A binder for this DUF3237 domain-containing protein, from a Bacteroidales bacterium, faces a chemically mixed site. Greasy side chains on the strands sit beside polar and charged ones, with loops around the edges. The problem is to cover the hydrophobic surface without crowding it or leaving polar groups short of partners.

The target sequence: MWEAKVKIGQMKVVGESKRGVRRVIPITGGSFSGPKMKGEVLPGGEDWQLVRPDGDTELYARYLLRTHDGHTLQVLNQALMHTDPQSKAFYCKSVLDIEAPENSPYDALNHAIFLGTLTMPQLKAGEEPYVIIGVYKVL

The starting binder, an 80-residue minibinder: SDKKILKEFRKLGKDFKKIYKDAGNDKKAKLDVIKKFNYDAFMFYMSHKDNFKSKKDKKEFDKLYNKYSDLFDKLKKELK

Backbone model:
Amino acid sequence: MWEAKVKIGQMKVVGESKRGVRRVIPITGGSFSGPKMKGEVLPGGEDWQLVRPDGDTELYARYLLRTHDGHTLQVLNQALMHTDPQSKAFYCKSVLDIEAPENSPYDALNHAIFLGTLTMPQLKAGEEPYVIIGVYKVL
Amino acid sequence: SDKKILKEFRKLGKDFKKIYKDAGNDKKAKLDVIKKFNYDAFMFYMSHKDNFKSKKDKKEFDKLYNKYSDLFDKLKKELK
Repeated sequence: MWEAKVKIGQMKVVGESKRGVRRVIPITGGSFSGPKMKGEVLPGGEDWQLVRPDGDTELYARYLLRTHDGHTLQVLNQALMHTDPQSKAFYCKSVLDIEAPENSPYDALNHAIFLGTLTMPQLKAGEEPYVIIGVYKVL
Repeated sequence: SDKKILKEFRKLGKDFKKIYKDAGNDKKAKLDVIKKFNYDAFMFYMSHKDNFKSKKDKKEFDKLYNKYSDLFDKLKKELK
């Protein structure tokens, strides 16, 4: 469907809570592009992360997209990150729920479930931080 | 403190090197260990990069992150 470069801001840390280690990462902007759609990631969203007592991380990101033709989409992206302690297999996959204006070219997004991937870029100190989100329709 | 953050970041790299060595000859396991370390280093850097009080310690923190980033590239190439 598309790939997004999601810019992130200063992490806010709650620390150890009754549920695990809670942290929040602001989403400060970015861009997305795919075969049929492109646009910007709007600032103001957040990724609410929980590191569970078993070591897995739950990621819960909610933010807005602006399409190049001026429509606003909502993204809810829920991920699980797990590293197998024996095989060392690294797993990070998500399910996305997307809301689009019904009277727009993007109404089809209201009628599908999406899967997501997370890729960490190779960054250096001083570079603007972002993550790469791949979005795929469940057929 | 700045010094505690640096110590913890160095420990993260030390722990990675041990886990990477312990994966032995398993190329897939080693690649997954690199992915995990890349994520952990990135998240640690993001959580602390703007919280330094000392310019000297911030410079050392940035230098260490860049070394970890270079290490990722080197190890990924060696495993291909």

All structures here are computed, and every effect on binding is a judgment drawn from a predicted interface, with nothing measured. Each candidate is compared with the parent, the best design up to that point. Substitutions are always in the binder, whose second and third helices supply most of the starting contacts.

## Glutamate at 47

What does S to E at position 47, in helix 2, do? The modelled interface improves. The serine only grazes the target's M11, whereas glutamate lies against both M11 and V13. Its longer carbon stem probably covers hydrophobic surface that serine cannot reach. This candidate becomes the parent.

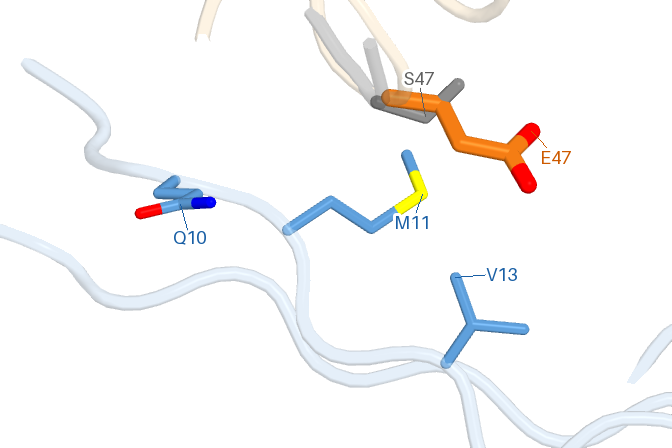
S to E at position 47 near target Q10, M11 and V13, with the old side chain gray, the new one orange and target residues blue. Here and below, any dashes link polar atoms that lie close in one sampled model; a bond that most other predictions lack is treated as absent in the text.

## Tryptophan in helix 3

How does N to W at position 66 fare? It is predicted to be harmful. Asparagine rests against the target's K124 and hydrogen-bonds to the backbone of A125. Tryptophan merely leans on A125, and the binder's Y45 and D62 lose touch with that residue. This loop seems to suit a small polar partner, so N66 stays.

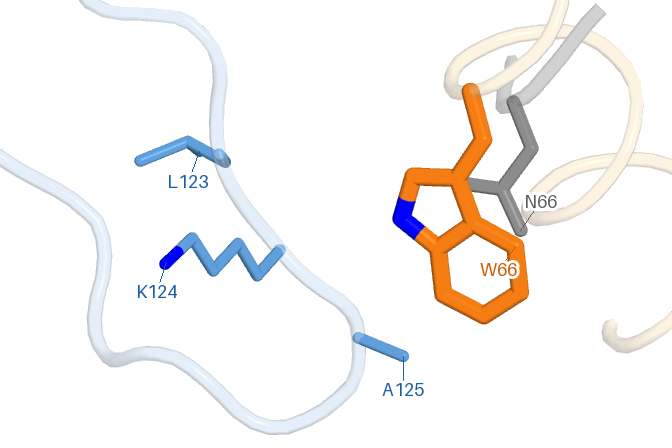
N to W at position 66, with target L123, K124 and A125.

## Positions 46, 47 and 70

What follows from M to S at position 46, E to Y at 47 and D to E at 70? Predicted affinity falls, and the parent stands. Serine gives up methionine's packing against the target's I8 and P129, while E70 loses the salt bridge to target K124. Tyrosine keeps the contacts at 47 and adds a backbone hydrogen bond to target Q10. Either loss could outweigh that gain.

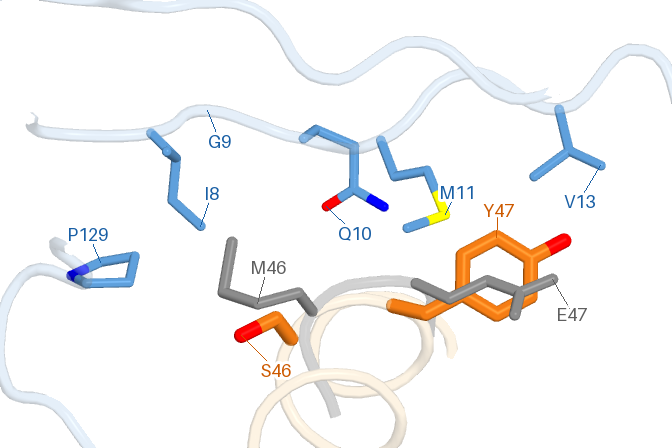
E to Y at position 47 and M to S at 46, with target I8, Q10, M11, V13 and P129.

## Isoleucine, leucine and tyrosine

Does the site welcome K to I at position 35, Y to L at 39 and S to Y at 69? The modelled interface deteriorates sharply, and the candidate is dropped. I35 still meets the target's F90, but L39 cannot make tyrosine's hydrogen bond to target R23. In helix 3, Y69 trades serine's hydrogen bonds to target Q122 and L123 for packing alone. Lost polar pairing and added bulk are both plausible causes.

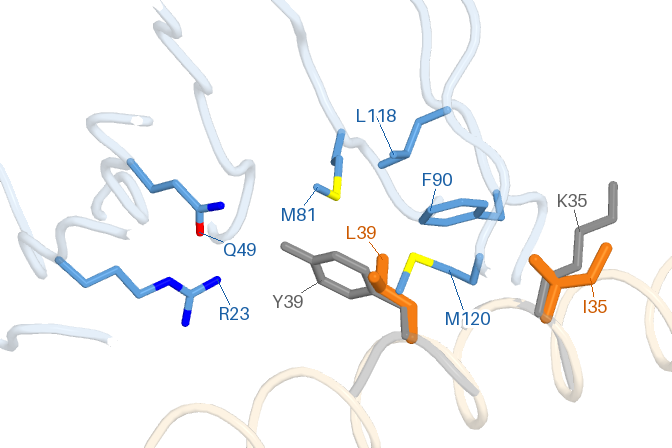
Y to L at position 39 and K to I at 35, with target R23, M81, F90 and M120.

## Positions 43, 50 and 70

What about M to Q at position 43, D to T at 50 and D to W at 70? Predicted affinity falls steeply, so none is kept. Glutamine and threonine gain hydrogen bonds to the target's Q49 and Q10, respectively. However, methionine's contact with target I25 disappears, and tryptophan finds no lasting partner in place of the K124 salt bridge. The new bonds apparently cannot make up for the losses.

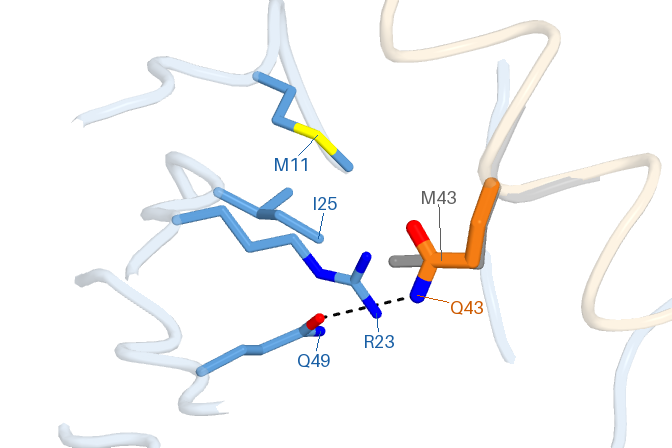
M to Q at position 43, with target M11, R23, I25 and Q49.

## Positions 38, 39 and 65

How do N to D at position 38, Y to L at 39 and Y to M at 65 work together? The set is predicted to be harmful and is discarded. D38 gains a hydrogen bond to the target's Q122, while L39 again forfeits the one to R23. M65 touches target L123 instead of K124 and A125. Removing two broad rings may leave the site less well covered, though their effects cannot be separated.

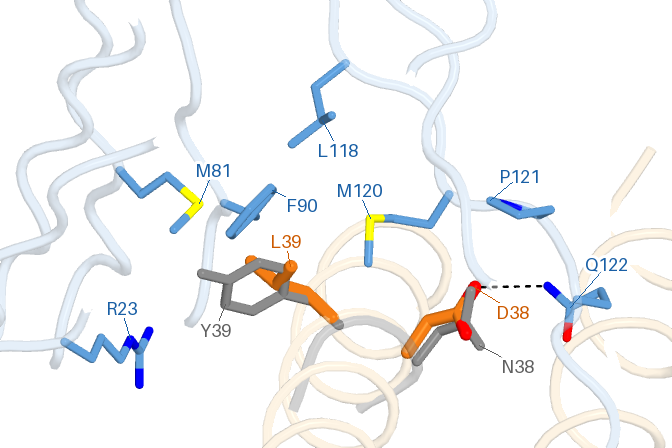
Y to L at position 39 and N to D at 38, with target R23, M81, M120 and Q122.

## Positions 33, 36 and 69

What comes of V to Y at position 33, K to D at 36 and S to T at 69? The modelled interface deteriorates, leaving the parent in place. Y33 still meets the target's K88. D36 hydrogen-bonds to target T83 but lacks lysine's long stem against F90, which the binder's D32 also releases. Threonine retains only the bond to the target's L123 backbone. Thinner coverage of F90 may contribute.

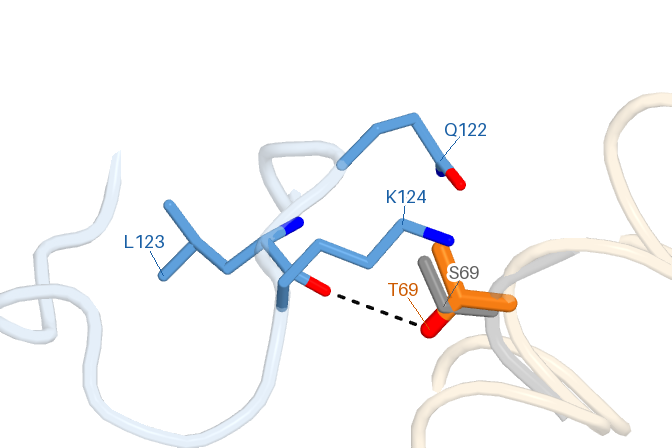
S to T at position 69, with target Q122, L123 and K124.

## Leucine at 32

Does D to L at position 32, in helix 2, matter? It is predicted to be harmless, with no gain to justify keeping it. Leucine stays against the target's A89 but loses aspartate's packing and backbone hydrogen bond with F90. The binder's Y39 also lets go of target R23. Neither bond appears essential here.

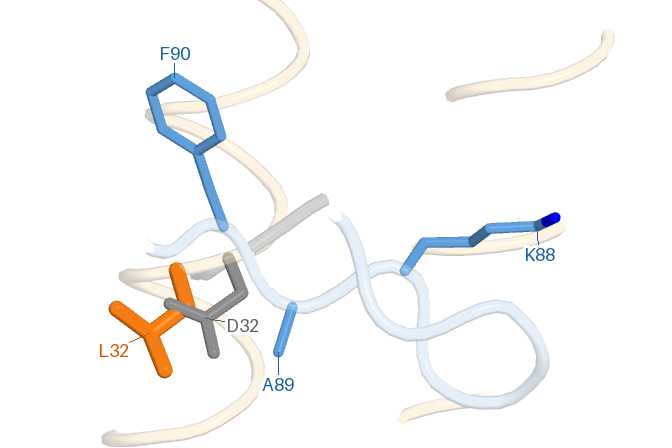
D to L at position 32, with target K88, A89 and F90.

## Proline and tryptophan in helix 2

What happens with K to P at position 35 and F to W at 42? Predicted affinity falls, and neither is adopted. Tryptophan keeps the target's I8, M120 and V131 but loses L123 and P129. Proline still touches target F90, although the binder's D32 no longer does. The larger ring may fit poorly, or proline, which lacks a backbone NH, may disturb the helix.

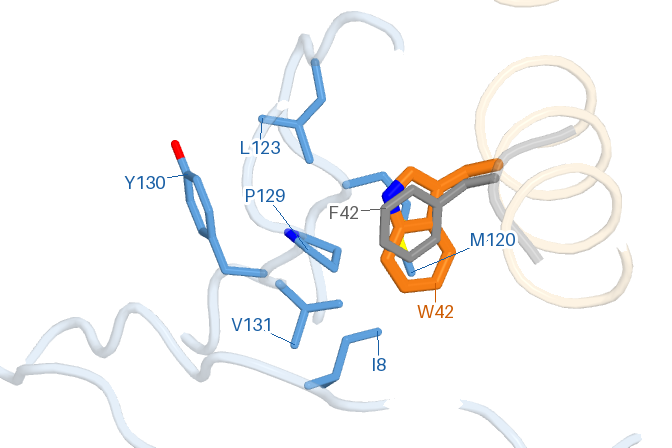
F to W at position 42, with target I8, M120, L123, P129 and V131.

## Positions 32, 35 and 69

How does the binder take D to Y at position 32, K to M at 35 and S to N at 69? The modelled interface deteriorates badly, so the parent remains. Y32 loses the target's F90, and M35 only brushes it. N69 keeps the bond to the target's L123 backbone but leaves Q122 and K124. Since leucine at 32 sheds F90 harmlessly, that loss alone seems an insufficient explanation.

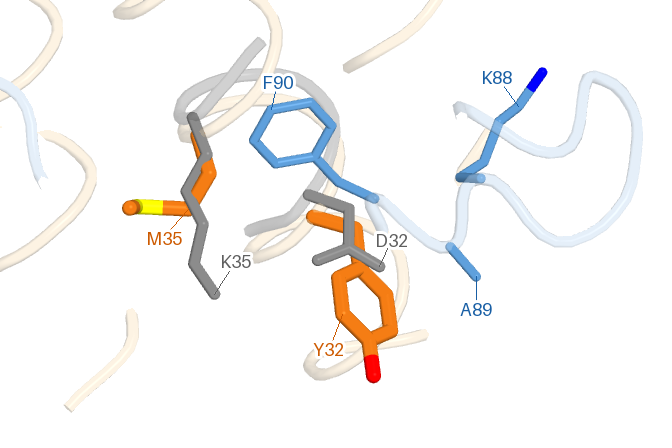
D to Y at position 32 and K to M at 35, with target K88, A89 and F90.

## Leucine and glycine side by side

What is the effect of M to L at position 46 with E to G at 47? Predicted affinity rises. Leucine holds the target's I8 and P129 and adds M11 and I25, while glycine gives up most of the contact at 47. The binder's N38 and Y39 gain hydrogen bonds to target Q122 and Q49, respectively. Branched leucine plausibly fits this hydrophobic patch better, though it is not tested alone. Both substitutions enter the parent.

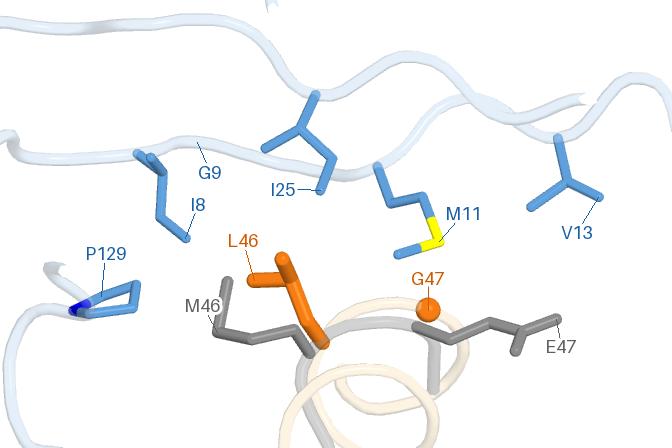
M to L at position 46 and E to G at 47, with target I8, M11, V13, I25 and P129.

## Two phenylalanines

Do K to F at position 35 and Y to F at 39 suit the site? Together they are predicted to be harmful and are set aside. F35 meets the target's F90 much as lysine does. Without a hydroxyl, F39 loses the hydrogen bonds to target R23 and Q49, and it also leaves M120. The pairing prevents blaming the hydroxyl alone.

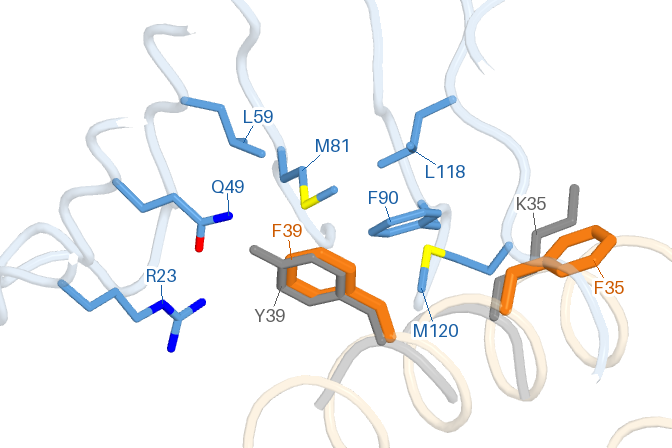
Y to F at position 39 and K to F at 35, with target R23, Q49, M81, F90 and M120.

## Lysine at 51

What does N to K at position 51, in the loop after helix 2, change? Predicted affinity holds steady, and the parent is retained. Asparagine hardly reaches the target's Q10, and lysine settles on no partner, so the position probably contributes little.

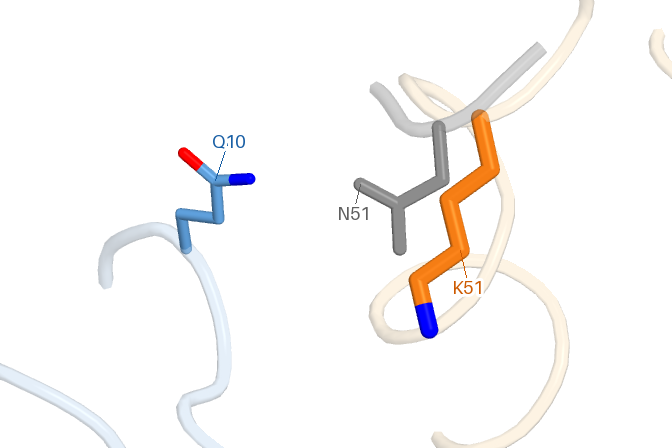
N to K at position 51, with target Q10.

## Positions 42, 47 and 50

Where do F to L at position 42, G to E at 47 and D to G at 50 lead? The modelled interface improves, and this candidate becomes the parent. Leucine keeps only the target's M120 and L123, while glutamate regains M11 and V13. The binder's backbone at 46, 47 and 50 now hydrogen-bonds to target Q10, L46 pairs backbone to backbone with M11, and binder Y45 bonds to the target's G126 backbone. A smaller side chain and a flexible glycine may let the helix settle closer, but the credit belongs to the set.

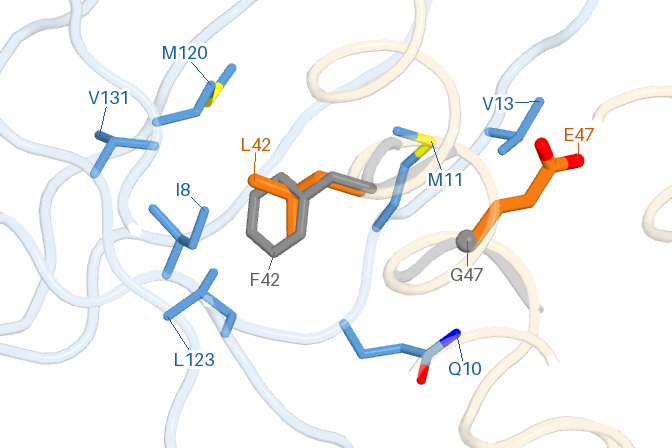
F to L at position 42 and G to E at 47, with target Q10, M11, V13, M120 and L123.

## Tyrosine at 49

How does K to Y at position 49, in the binder's loop, turn out? It is predicted to be harmless but no help, and is not kept. Tyrosine preserves lysine's contact with the target's Q10 and adds a hydrogen bond to its backbone. That bond may be worth little where water can compete for it.

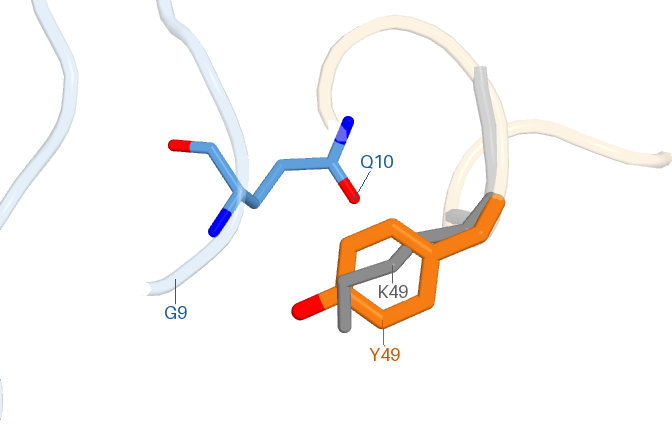
K to Y at position 49, with target G9 and Q10.

## Two aspartates in helix 3

What results from D to E at position 70 and D to Y at 73? Predicted affinity falls, so both aspartates stay. Y73 adds hydrogen bonds to the target's M120 and Q122 backbone. E70, however, loses the bond to Q122 and the salt bridge to K124, and the binder's Y65 and N66 slip off K124 too. Keeping the charge is apparently not enough when the reach changes.

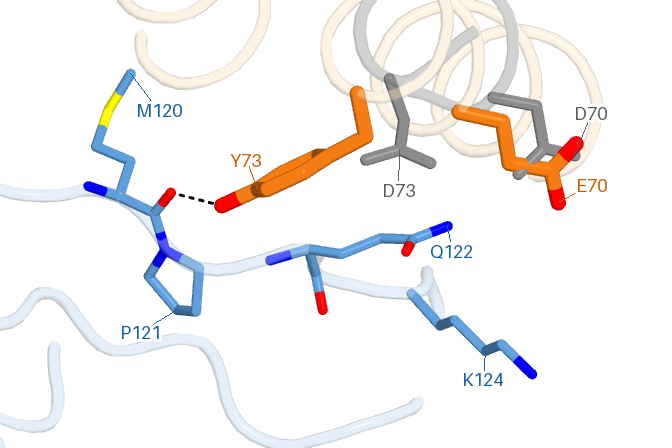
D to Y at position 73 and D to E at 70, with target M120, P121, Q122 and K124.

## Positions 32 and 42

How do D to E at position 32 and L to F at 42 fare? The pair is predicted to be strongly harmful and is rejected. Glutamate keeps the bond to the target's F90 backbone, and phenylalanine regains I8 and P129. Yet the binder's Y39, Y45 and L46 lose their hydrogen bonds to target Q49, G126 and M11, respectively. The ring may prop the helix away, though E32 could share the blame.

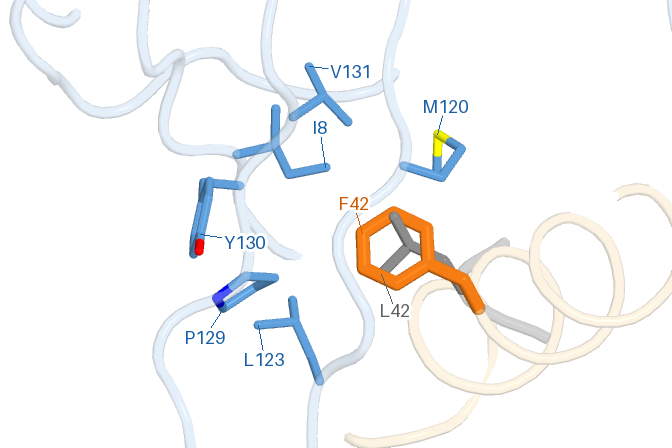
L to F at position 42, with target I8, M120, L123 and P129.

## Positions 33 and 39

What do V to I at position 33 and Y to F at 39 do? The modelled interface is about as good as before, and the parent stays. Isoleucine keeps the target's K88. Phenylalanine loses the bonds to target R23 and Q49 but nestles against L59, M81 and L118. That packing may compensate, suggesting the hydroxyl is dispensable in this setting.

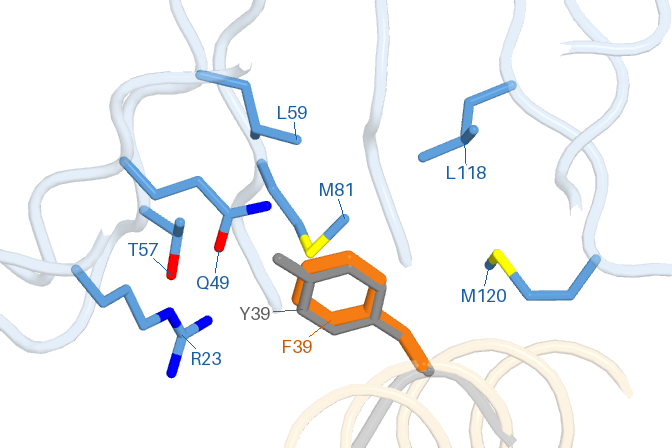
Y to F at position 39, with target R23, Q49, L59, M81 and L118.

## Positions 43 and 45

What about M to Y at position 43 and Y to L at 45? Predicted affinity falls sharply, and the candidate is dropped. Y43 hydrogen-bonds to the target's Q49, while the binder's Y39 loses that partner. L45 abandons both target A125 and the bond to the G126 backbone. Central crowding and a lost hold on the loop could each contribute.

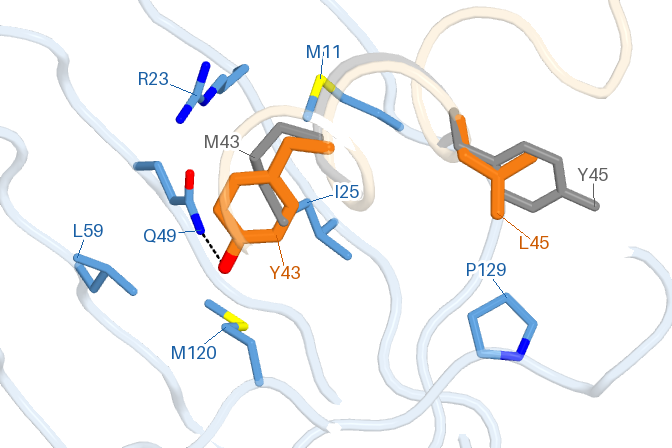
M to Y at position 43 and Y to L at 45, with target M11, R23, I25, Q49 and M120.

## What this target wants

The best design overall carries F to L at position 42, M to L at 46, S to E at 47 and D to G at 50. Its interface is confidently predicted, and its computed binding is far better than that of the start.

Its sequence: SDKKILKEFRKLGKDFKKIYKDAGNDKKAKLDVIKKFNYDALMFYLEHKGNFKSKKDKKEFDKLYNKYSDLFDKLKKELK

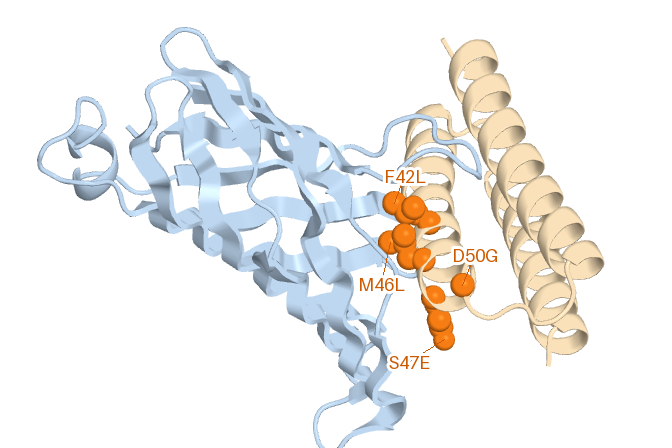
The whole final complex, with the target pale blue, the binder pale orange and side chains that differ from the start as orange spheres.

The predictions favor moderately sized hydrophobic side chains along helix 2: binder L42, M43 and L46 against the target's I8, M11, I25, M120 and L123. They favor an aromatic ring at 39, glutamate at 47 reaching target M11 and V13, and glycine at 50 with its backbone bonded to target Q10. Of the four retained substitutions, only the glutamate is shown to help by itself.

Around the target loop from Q122 to G126, the favored binder residues are Y45 and Y65 for coverage, small polar N66 and S69 for backbone hydrogen bonds, and D70 for the salt bridge to K124. Binder K35 and K36 cover target F90, while 49 and 51 tolerate the substitutions tried.

The predictions argue against tryptophan at 66 and, on the evidence of combined substitutions, against large rings at 42 or 43, proline at 35 and longer side chains at 69 or 70. They favor a close fit of the whole helix over an extra contact that costs its neighbors theirs.